Scientist: The target is a bacterial BrnT family toxin.

Target sequence: MFEWDDNKNNGNIAKHGIDFNAAMEIWSGHVIEVTDVRQKYGEDRFVAFGELNGRVLAVVFTWRGSTRRIISARSADRGERAEYHKAITDRSKT

Starting minibinder: MLDDFRVTFEDFDGNVMTLDEEELKELMEEYERNADSPKSRKKLENLRAAYRLFERAMKELLAADQ

The predicted pose of the binder on its target:
């Protein structure tokens, strides 16, 4: 379950060329998530790395109950892409 | 003590793991001691890559607070 602010999505498309409707699809595959549990803003914050159509994305989100609220989505840089692929190599099992 | 960040990923064997930095480092050391085959070396490489990605994300999240 996903949600977002439409204005943030429009800004994200303008800045990064990535629609949140597309970004949410990384959760159909292998995702590596990093959680900031400091709760500096009263909630946990997450960065998820996952793949969409051969592109590795980094998606920032928080939880709203059982719904992921997407805040931003960008392409992973060259180093991040390399590490993501090394981390999931040989896990074609489903 | 308390780690401010956690990483969640599916390990080589298909188990979903959630670890803080200290736990992940300890797991990497264990894999290093047992990396004596192509398969076990690949497991170690996968784990090291997950750690480096974790490290990158921690730095980004910390910098956003500044």
């Amino acid at each position: 379950m996903f949600e977002w602010d439409d204005n943030k999505n429009n800004g994200n498309i303008a800045k990064h060329g990535i629609d949140f409707n597309a970004a949410m699809e990384i959760w159909s595959g292998h995702v590596i998530e990093v959680t900031d549990v400091r709760q500096k803003y009263g909630e946990d914050r997450f960065v998820a790395f996952g793949e969409l159509n051969g592109r590795v994305l980094a998606v920032v989100f928080t939880w709203r109950g059982s719904t992921r609220r997407i805040i931003s989505a960008r392409s992973a840089d060259r180093g991040e892409r390399a590490e993501y692929h090394k981390a999931i190599t040989d896990r074609s099992k489903t | 003590m308390l780690d401010d960040f956690r990483v969640t990923f599916e390990d080589f064997d298909g188990n979903v793991m959630t670890l803080d930095e200290e736990e992940l480092k300890e797991l990497m050391e264990e894999y290093e001691r047992n990396a004596d085959s192509p398969k076990s070396r690949k497991k170690l490489e996968n784990l090291r890559a997950a750690y480096r990605l974790f490290e990158r994300a921690m730095k980004e999240l910390l910098a956003a607070d500044q």

All structures and binding effects here are predicted by computation, not measured in a laboratory.

What does the binder mutation Ala50Trp do?

Colleague: It is expected to hurt badly. Ala50, in the binder's second helix, only grazes target Ala87. Tryptophan reaches target Ile32 and Ala87 and hydrogen-bonds to the latter's backbone, but binder Phe9 loses its contact with Ile32. The bulky ring may crowd out an existing interaction.

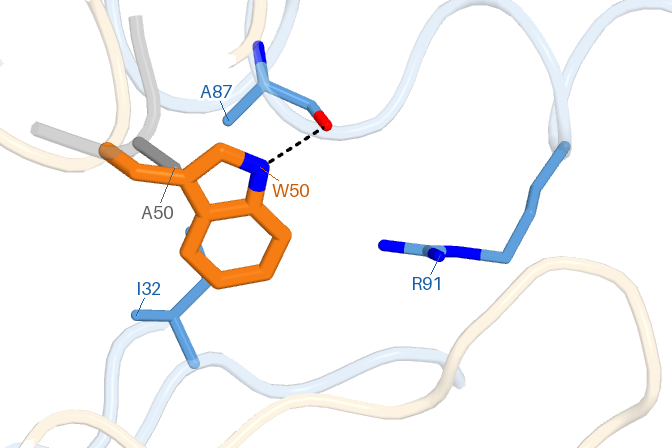
Ala50Trp near target Ile32, Ala87 and Arg91, with the old side chain gray, the new one orange and target residues blue. These views use one predicted model apiece and draw its polar contacts as dashes; the discussion ignores those that don't recur across predictions.

Scientist: What about Lys42Ala, Ala49Glu and Asp65Gln together?

Colleague: This candidate ranks far worse, with no reliable placement on the target. Originally, binder Lys42 and Asp65 form salt bridges with target Asp90 and Arg38, while Ala49 nestles against target Glu83, Lys86 and Ala87. Lost charge pairs or a glutamate beside Glu83 could be responsible.

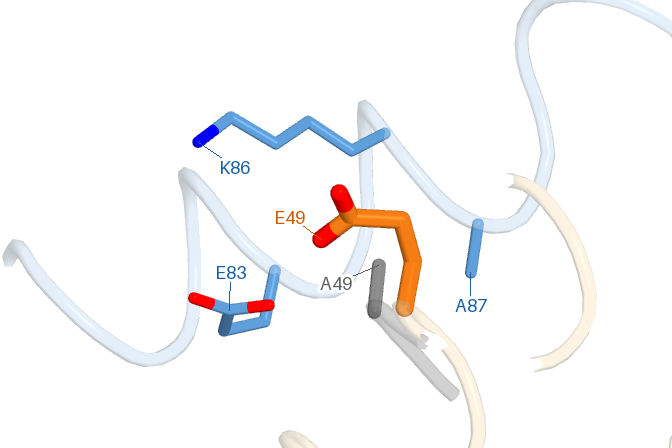
Ala49Glu with target Glu83, Lys86 and Ala87.

Scientist: And Asp4Asn, Asn46Trp and Glu60Asn?

Colleague: They are predicted to be very harmful, leaving the binding geometry uncertain. In the starting binder, Asp4 pairs backbones with target Val37, Asn46 hydrogen-bonds to the backbone of target Lys86, and Glu60 forms a salt bridge with target Arg74. Their individual effects cannot be separated.

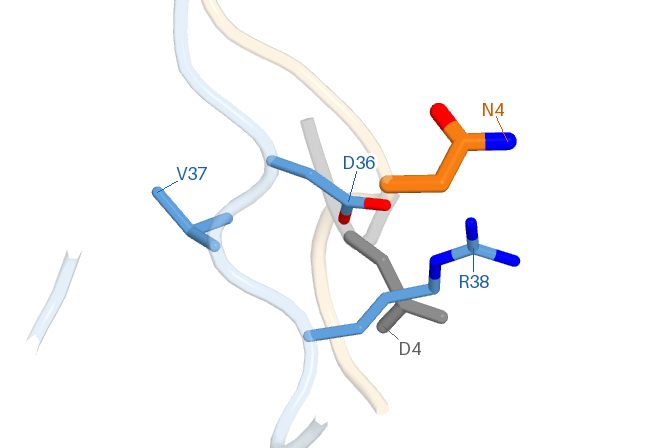
Asp4Asn beside target Asp36, Val37 and Arg38.

Scientist: How do Glu10Arg, Arg56Tyr and Asp65Asn fare?

Colleague: Binding becomes much less likely, by the model. Binder position 10 loses hydrogen bonds to target His30 and Arg91. Tyr56 rests against target Gly79 and Glu80, without arginine's salt bridges to Asp77 and Glu80. Asn65 trades a salt bridge with target Arg38 for a hydrogen bond to Asp36. The missing charge pairs plausibly contribute.

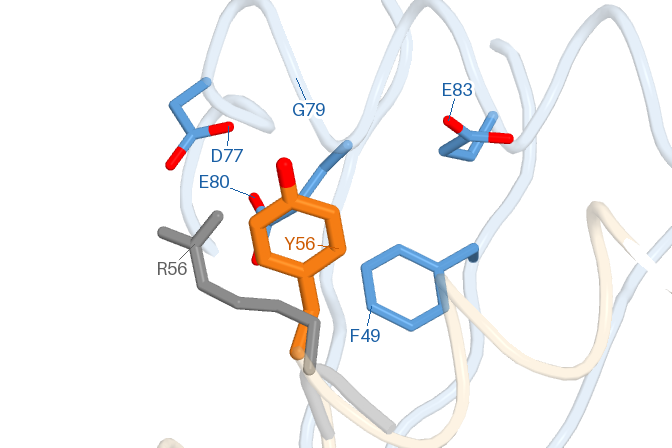
Arg56Tyr near target Asp77, Gly79 and Glu80.

Scientist: What happens with Phe5Tyr, in the binder's first strand?

Colleague: It is predicted to impair binding severely. Phenylalanine lies against target Asp36 and Arg38. Tyrosine keeps the Asp36 contact but hydrogen-bonds to Arg38 instead. That alone hardly explains so large a drop.

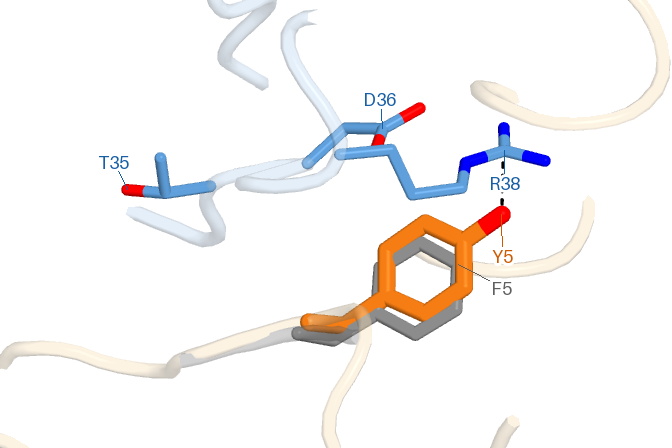
Phe5Tyr with target Thr35, Asp36 and Arg38.

Scientist: And Leu61Phe, in the second helix?

Colleague: That is expected to help, and it becomes the best design so far. Leucine touches target Val47 and makes a backbone hydrogen bond to Arg38. Phenylalanine drops that bond but spreads across target Val34, Asp36, Arg45, Phe46 and Val47. The broad ring probably covers this partly hydrophobic sheet better, although binder Leu53 loses touch with target Glu83.

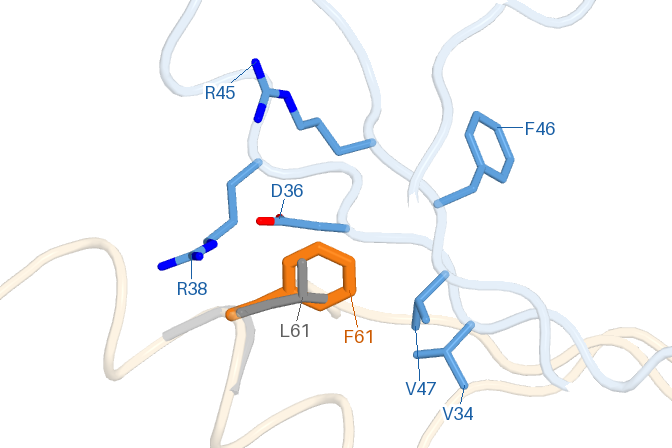
Leu61Phe among target Val34, Asp36, Arg45, Phe46 and Val47.

Scientist: Building on that, what does Phe12Ile do?

Colleague: It is predicted to be harmless but brings no gain, so Phe12 stays. This binder loop residue gives up contact with target Asp90 and merely brushes Arg91, suggesting the ring contributes little.

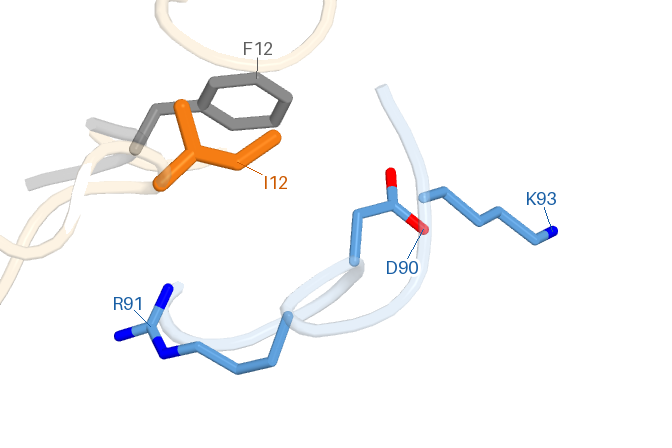
Phe12Ile near target Asp90, Arg91 and Lys93.

Scientist: What about Asp11Leu, Lys42Asn and Leu53Phe?

Colleague: The candidate ranks much worse, and no dependable complex emerges. Beforehand, binder Asp11 makes a backbone hydrogen bond to target Arg91, Lys42 pairs with target Asp90, and Leu53 sits among target Ile32, Phe49, Glu80 and Tyr84. A ring might overfill that pocket, but the other mutations could also be responsible.

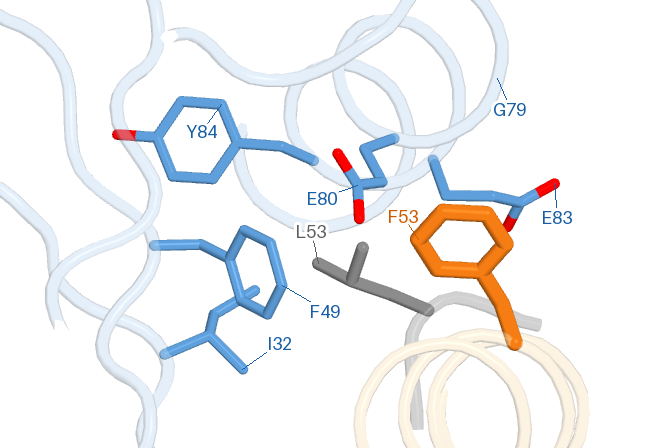
Leu53Phe among target Ile32, Phe49, Glu80 and Tyr84.

Scientist: And Asp11Glu alone?

Colleague: It is expected to hurt. The charge is unchanged, yet the backbone hydrogen bond to target Arg91 disappears. Binder Phe9 also leaves target Ile32, while Lys42 gains contact with target Thr89. The longer side chain may shift the end of the binder's strand.

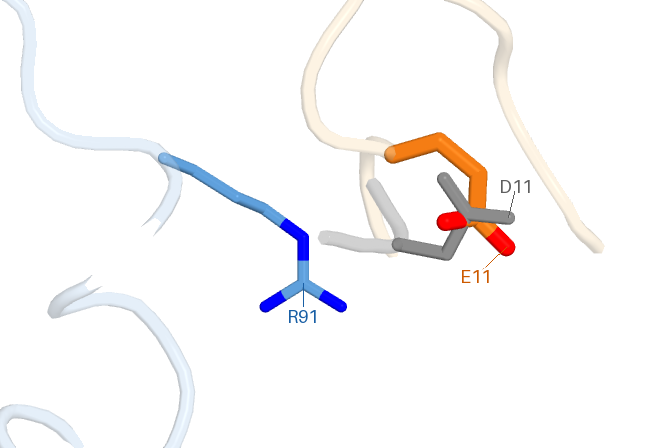
Asp11Glu beside target Arg91.

Scientist: How do Phe12Ile, Ala57Gly and Ala64Met do together?

Colleague: They are predicted to improve binding, and all carry forward into the best design so far. Ile12 again makes only faint contact. Gly57 loosens alanine's contacts with target Val34 and Phe49, while Met64 just reaches target Arg45. Elsewhere, binder Asp65 gains a salt bridge with Arg45 and Leu53 regains target Glu83, though Glu10 loses target His30 and Phe54 loses Val34. The helix may settle differently. Phe12Ile alone was neutral, but no single mutation can take the credit.

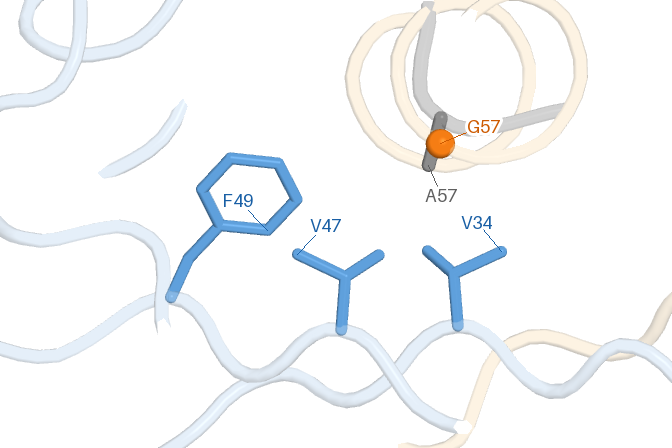
Ala57Gly facing target Val34, Val47 and Phe49.

Scientist: What about Asn34Gln, Glu45Lys and Asn46Gln?

Colleague: The ranking is essentially unchanged, so they are not kept. Binder position 34 stays clear of the target, and Lys45 touches target Lys86 more than glutamate did. Gln46 moves asparagine's hydrogen bond from the backbone of target Lys86 to that of Ala87, so either amide seems to serve.

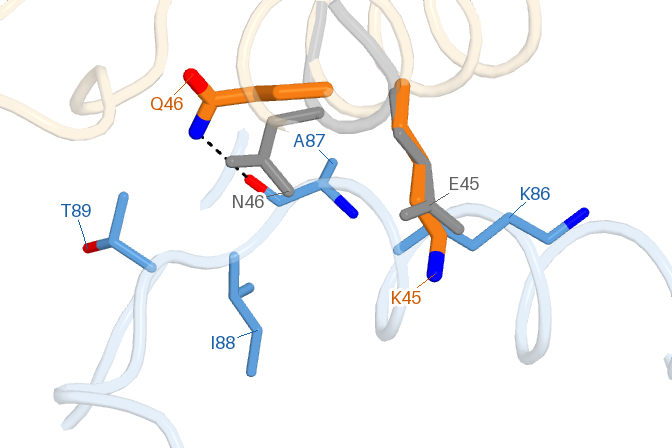
Asn46Gln and Glu45Lys near target Lys86 and Ala87.

Scientist: And Leu53Glu, Glu60Tyr and Phe61Val?

Colleague: These are expected to hurt greatly, and the model cannot place the binder with confidence. They put a charge where binder Leu53 meets target Ile32 and Phe49, remove Glu60's pairing with target Arg74, and shrink the side chain covering target Val34 and Val47. Any of these could matter.

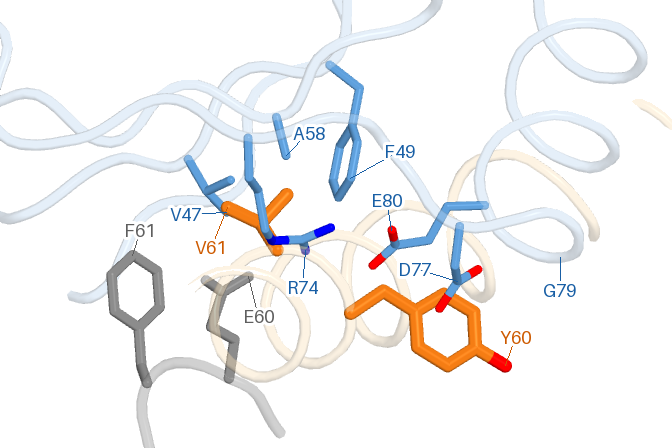
Phe61Val and Glu60Tyr, overlaid on the earlier design's pose, near target Val47, Phe49, Arg74 and Glu80.

Scientist: What does Asp11Pro do?

Colleague: It ranks worse. Binder Asp11 now only skims target Arg91, and proline restores the backbone hydrogen bond. Meanwhile, target Val34 loses binder Val7 and regains Phe54. The contacts give no clear explanation, though proline may strain the strand.

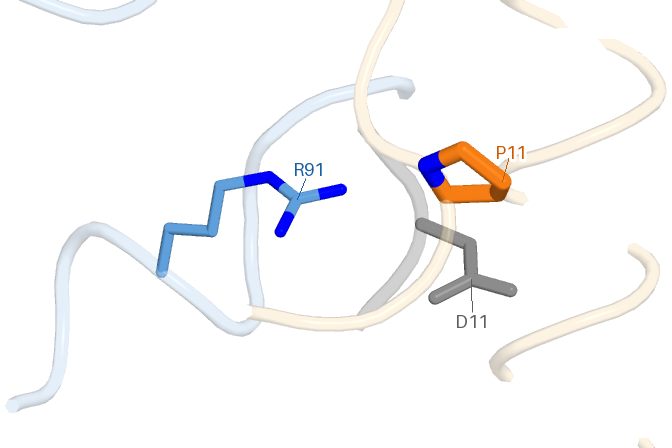
Asp11Pro beside target Arg91.

Scientist: How about Asp4Glu, Thr8Lys and Phe61Lys?

Colleague: The model makes this candidate far less likely to bind. Binder Glu4 loses the backbone pairing with target Val37, and Phe5 slips off target Arg38, while Lys8 keeps its backbone bond to target Glu33. Of the ring's contacts, Lys61 retains only target Arg45, a like charge. Both the loosened strand and the uncovered hydrophobic patch probably contribute.

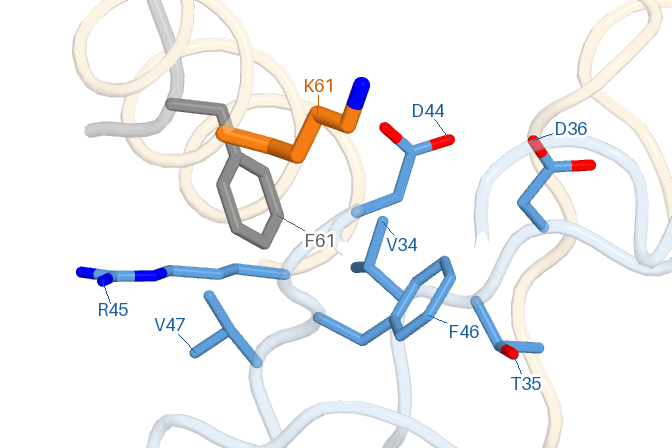
Phe61Lys near target Val34, Arg45, Phe46 and Val47.

Scientist: And Glu26Arg, Asn46Gln and Phe61Leu?

Colleague: They are predicted to be harmless, without earning a place. Binder position 26 is away from the interface, and Gln46 again bonds to target Ala87. Leu61 loses target Asp36 but still covers Val34, Arg45, Phe46 and Val47, adding a backbone hydrogen bond to Arg45. Binder Phe5 and Val7 lose some contact. Leucine reaches further than it did originally, so phenylalanine's advantage may depend on its neighbours.

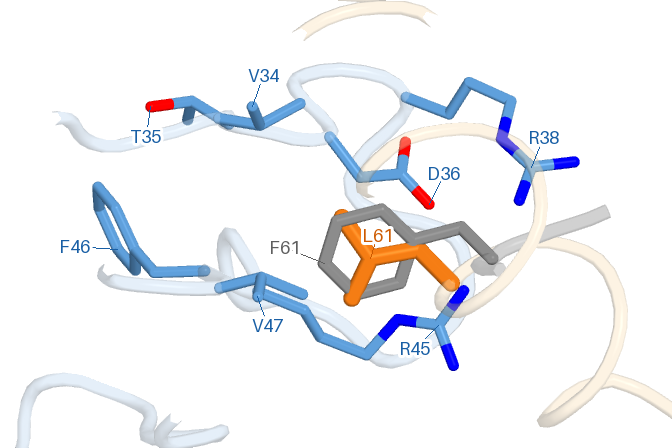
Phe61Leu among target Val34, Arg45, Phe46 and Val47.

Scientist: What does Lys42Ala do by itself?

Colleague: It makes little predicted difference and is not adopted. By now, binder Lys42 touches target Thr89 and Asp90 without a salt bridge. Alanine gives up both contacts, but binder Ile12 picks up Asp90, perhaps compensating.

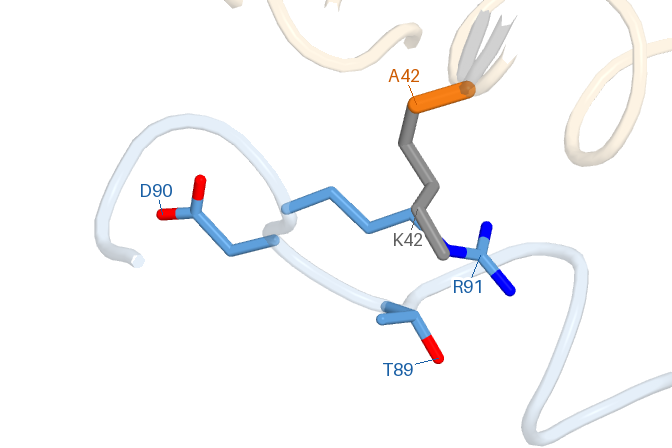
Lys42Ala near target Thr89, Asp90 and Arg91.

Scientist: What about Thr8Lys, Glu45Lys and Phe61Lys?

Colleague: They are predicted to impair binding sharply, with no trustworthy docking. Binder Thr8 had paired backbones with target Glu33, and Glu45 had grazed target Lys86. Lys45 was tolerated in an earlier combination, so suspicion falls on the others, especially a charge replacing the ring over target Val34 and Val47.

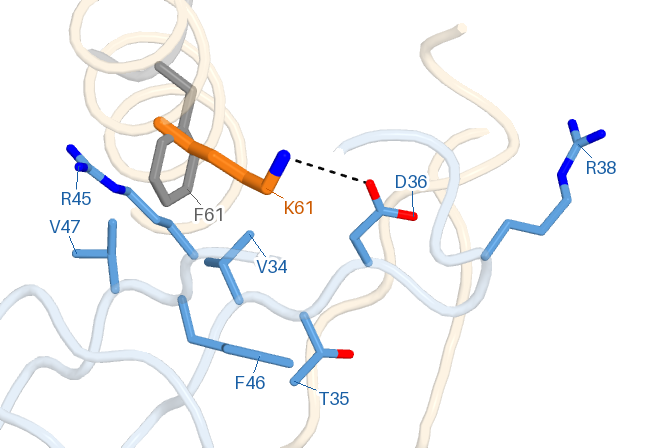
Phe61Lys with target Val34, Arg45 and Val47.

Scientist: And Lys59Glu?

Colleague: It ranks about the same, so lysine stays. Neither side chain makes lasting contact with the target, which probably explains the tolerance. Binder Arg56 comes near the like-charged target Arg74, at no evident cost.

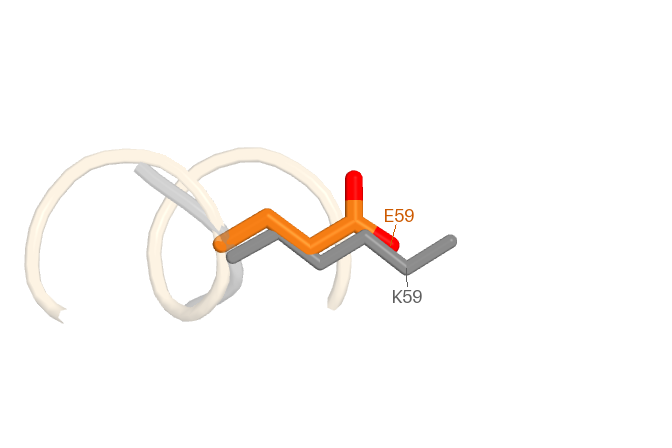
Lys59Glu, with no target residue close enough to draw.

Scientist: How do Phe9Gly, Leu53Glu and Phe61Ile fare?

Colleague: They are predicted to be very harmful, and no convincing bound arrangement appears. Binder Phe9 and Leu53 both covered target Ile32; one loses its side chain and the other becomes charged. Isoleucine also replaces the ring over target Val47. Lost hydrophobic contact is a likely cause, though the mutations are not separated.

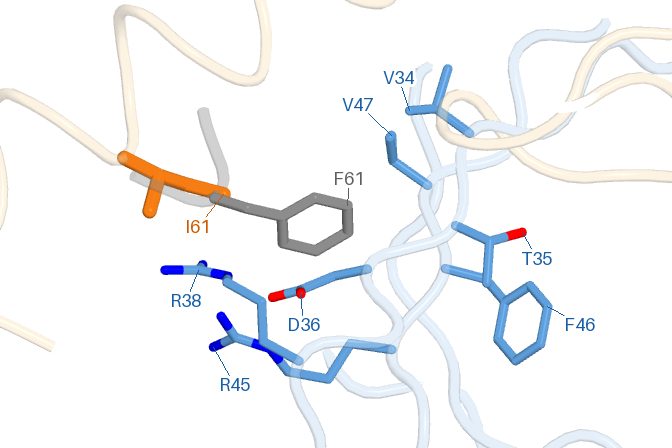
Phe61Ile, overlaid on the earlier design's pose, near target Val34, Arg45 and Val47.

Scientist: Which design is best overall?

Colleague: The one carrying Phe12Ile, Ala57Gly, Leu61Phe and Ala64Met. It ranks far better than the start, with a confidently predicted interface.

Final sequence: MLDDFRVTFEDIDGNVMTLDEEELKELMEEYERNADSPKSRKKLENLRAAYRLFERGMKEFLAMDQ

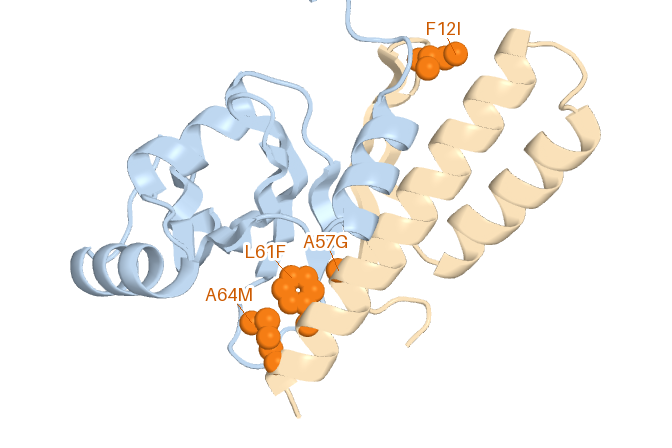
The final complex, with the target pale blue, the binder pale orange and side chains that differ from the start as orange spheres.

Scientist: What does this target want from a binder?

Colleague: The predictions favor a strand and a helix working together. Binder Asp4, Arg6 and Thr8 pair backbones with target Val37, Thr35 and Glu33, while Phe5, Val7 and Phe9 cover target Arg38, Val34 and Ile32.

On the helix, they favor leucine at 53, against target Ile32 and Phe49, and a large hydrophobic residue at 61, over target Val34 and Val47. Phenylalanine is best supported there, though leucine can serve. Small residues at 49, 50 and 57 and an amide at 46 accompany these. Around them, binder Arg56 pairs with target Asp77 and Glu80, Glu60 with target Arg74, and Asp65 with target Arg38 and Arg45.

Binder positions 12, 42 and 59 tolerate the single mutations tried. The predictions disfavor tryptophan at 50, tyrosine at 5, and glutamate or proline at 11. On evidence from combined mutations only, they also argue against charges at 53 or 61 and against removing the helix's salt bridges.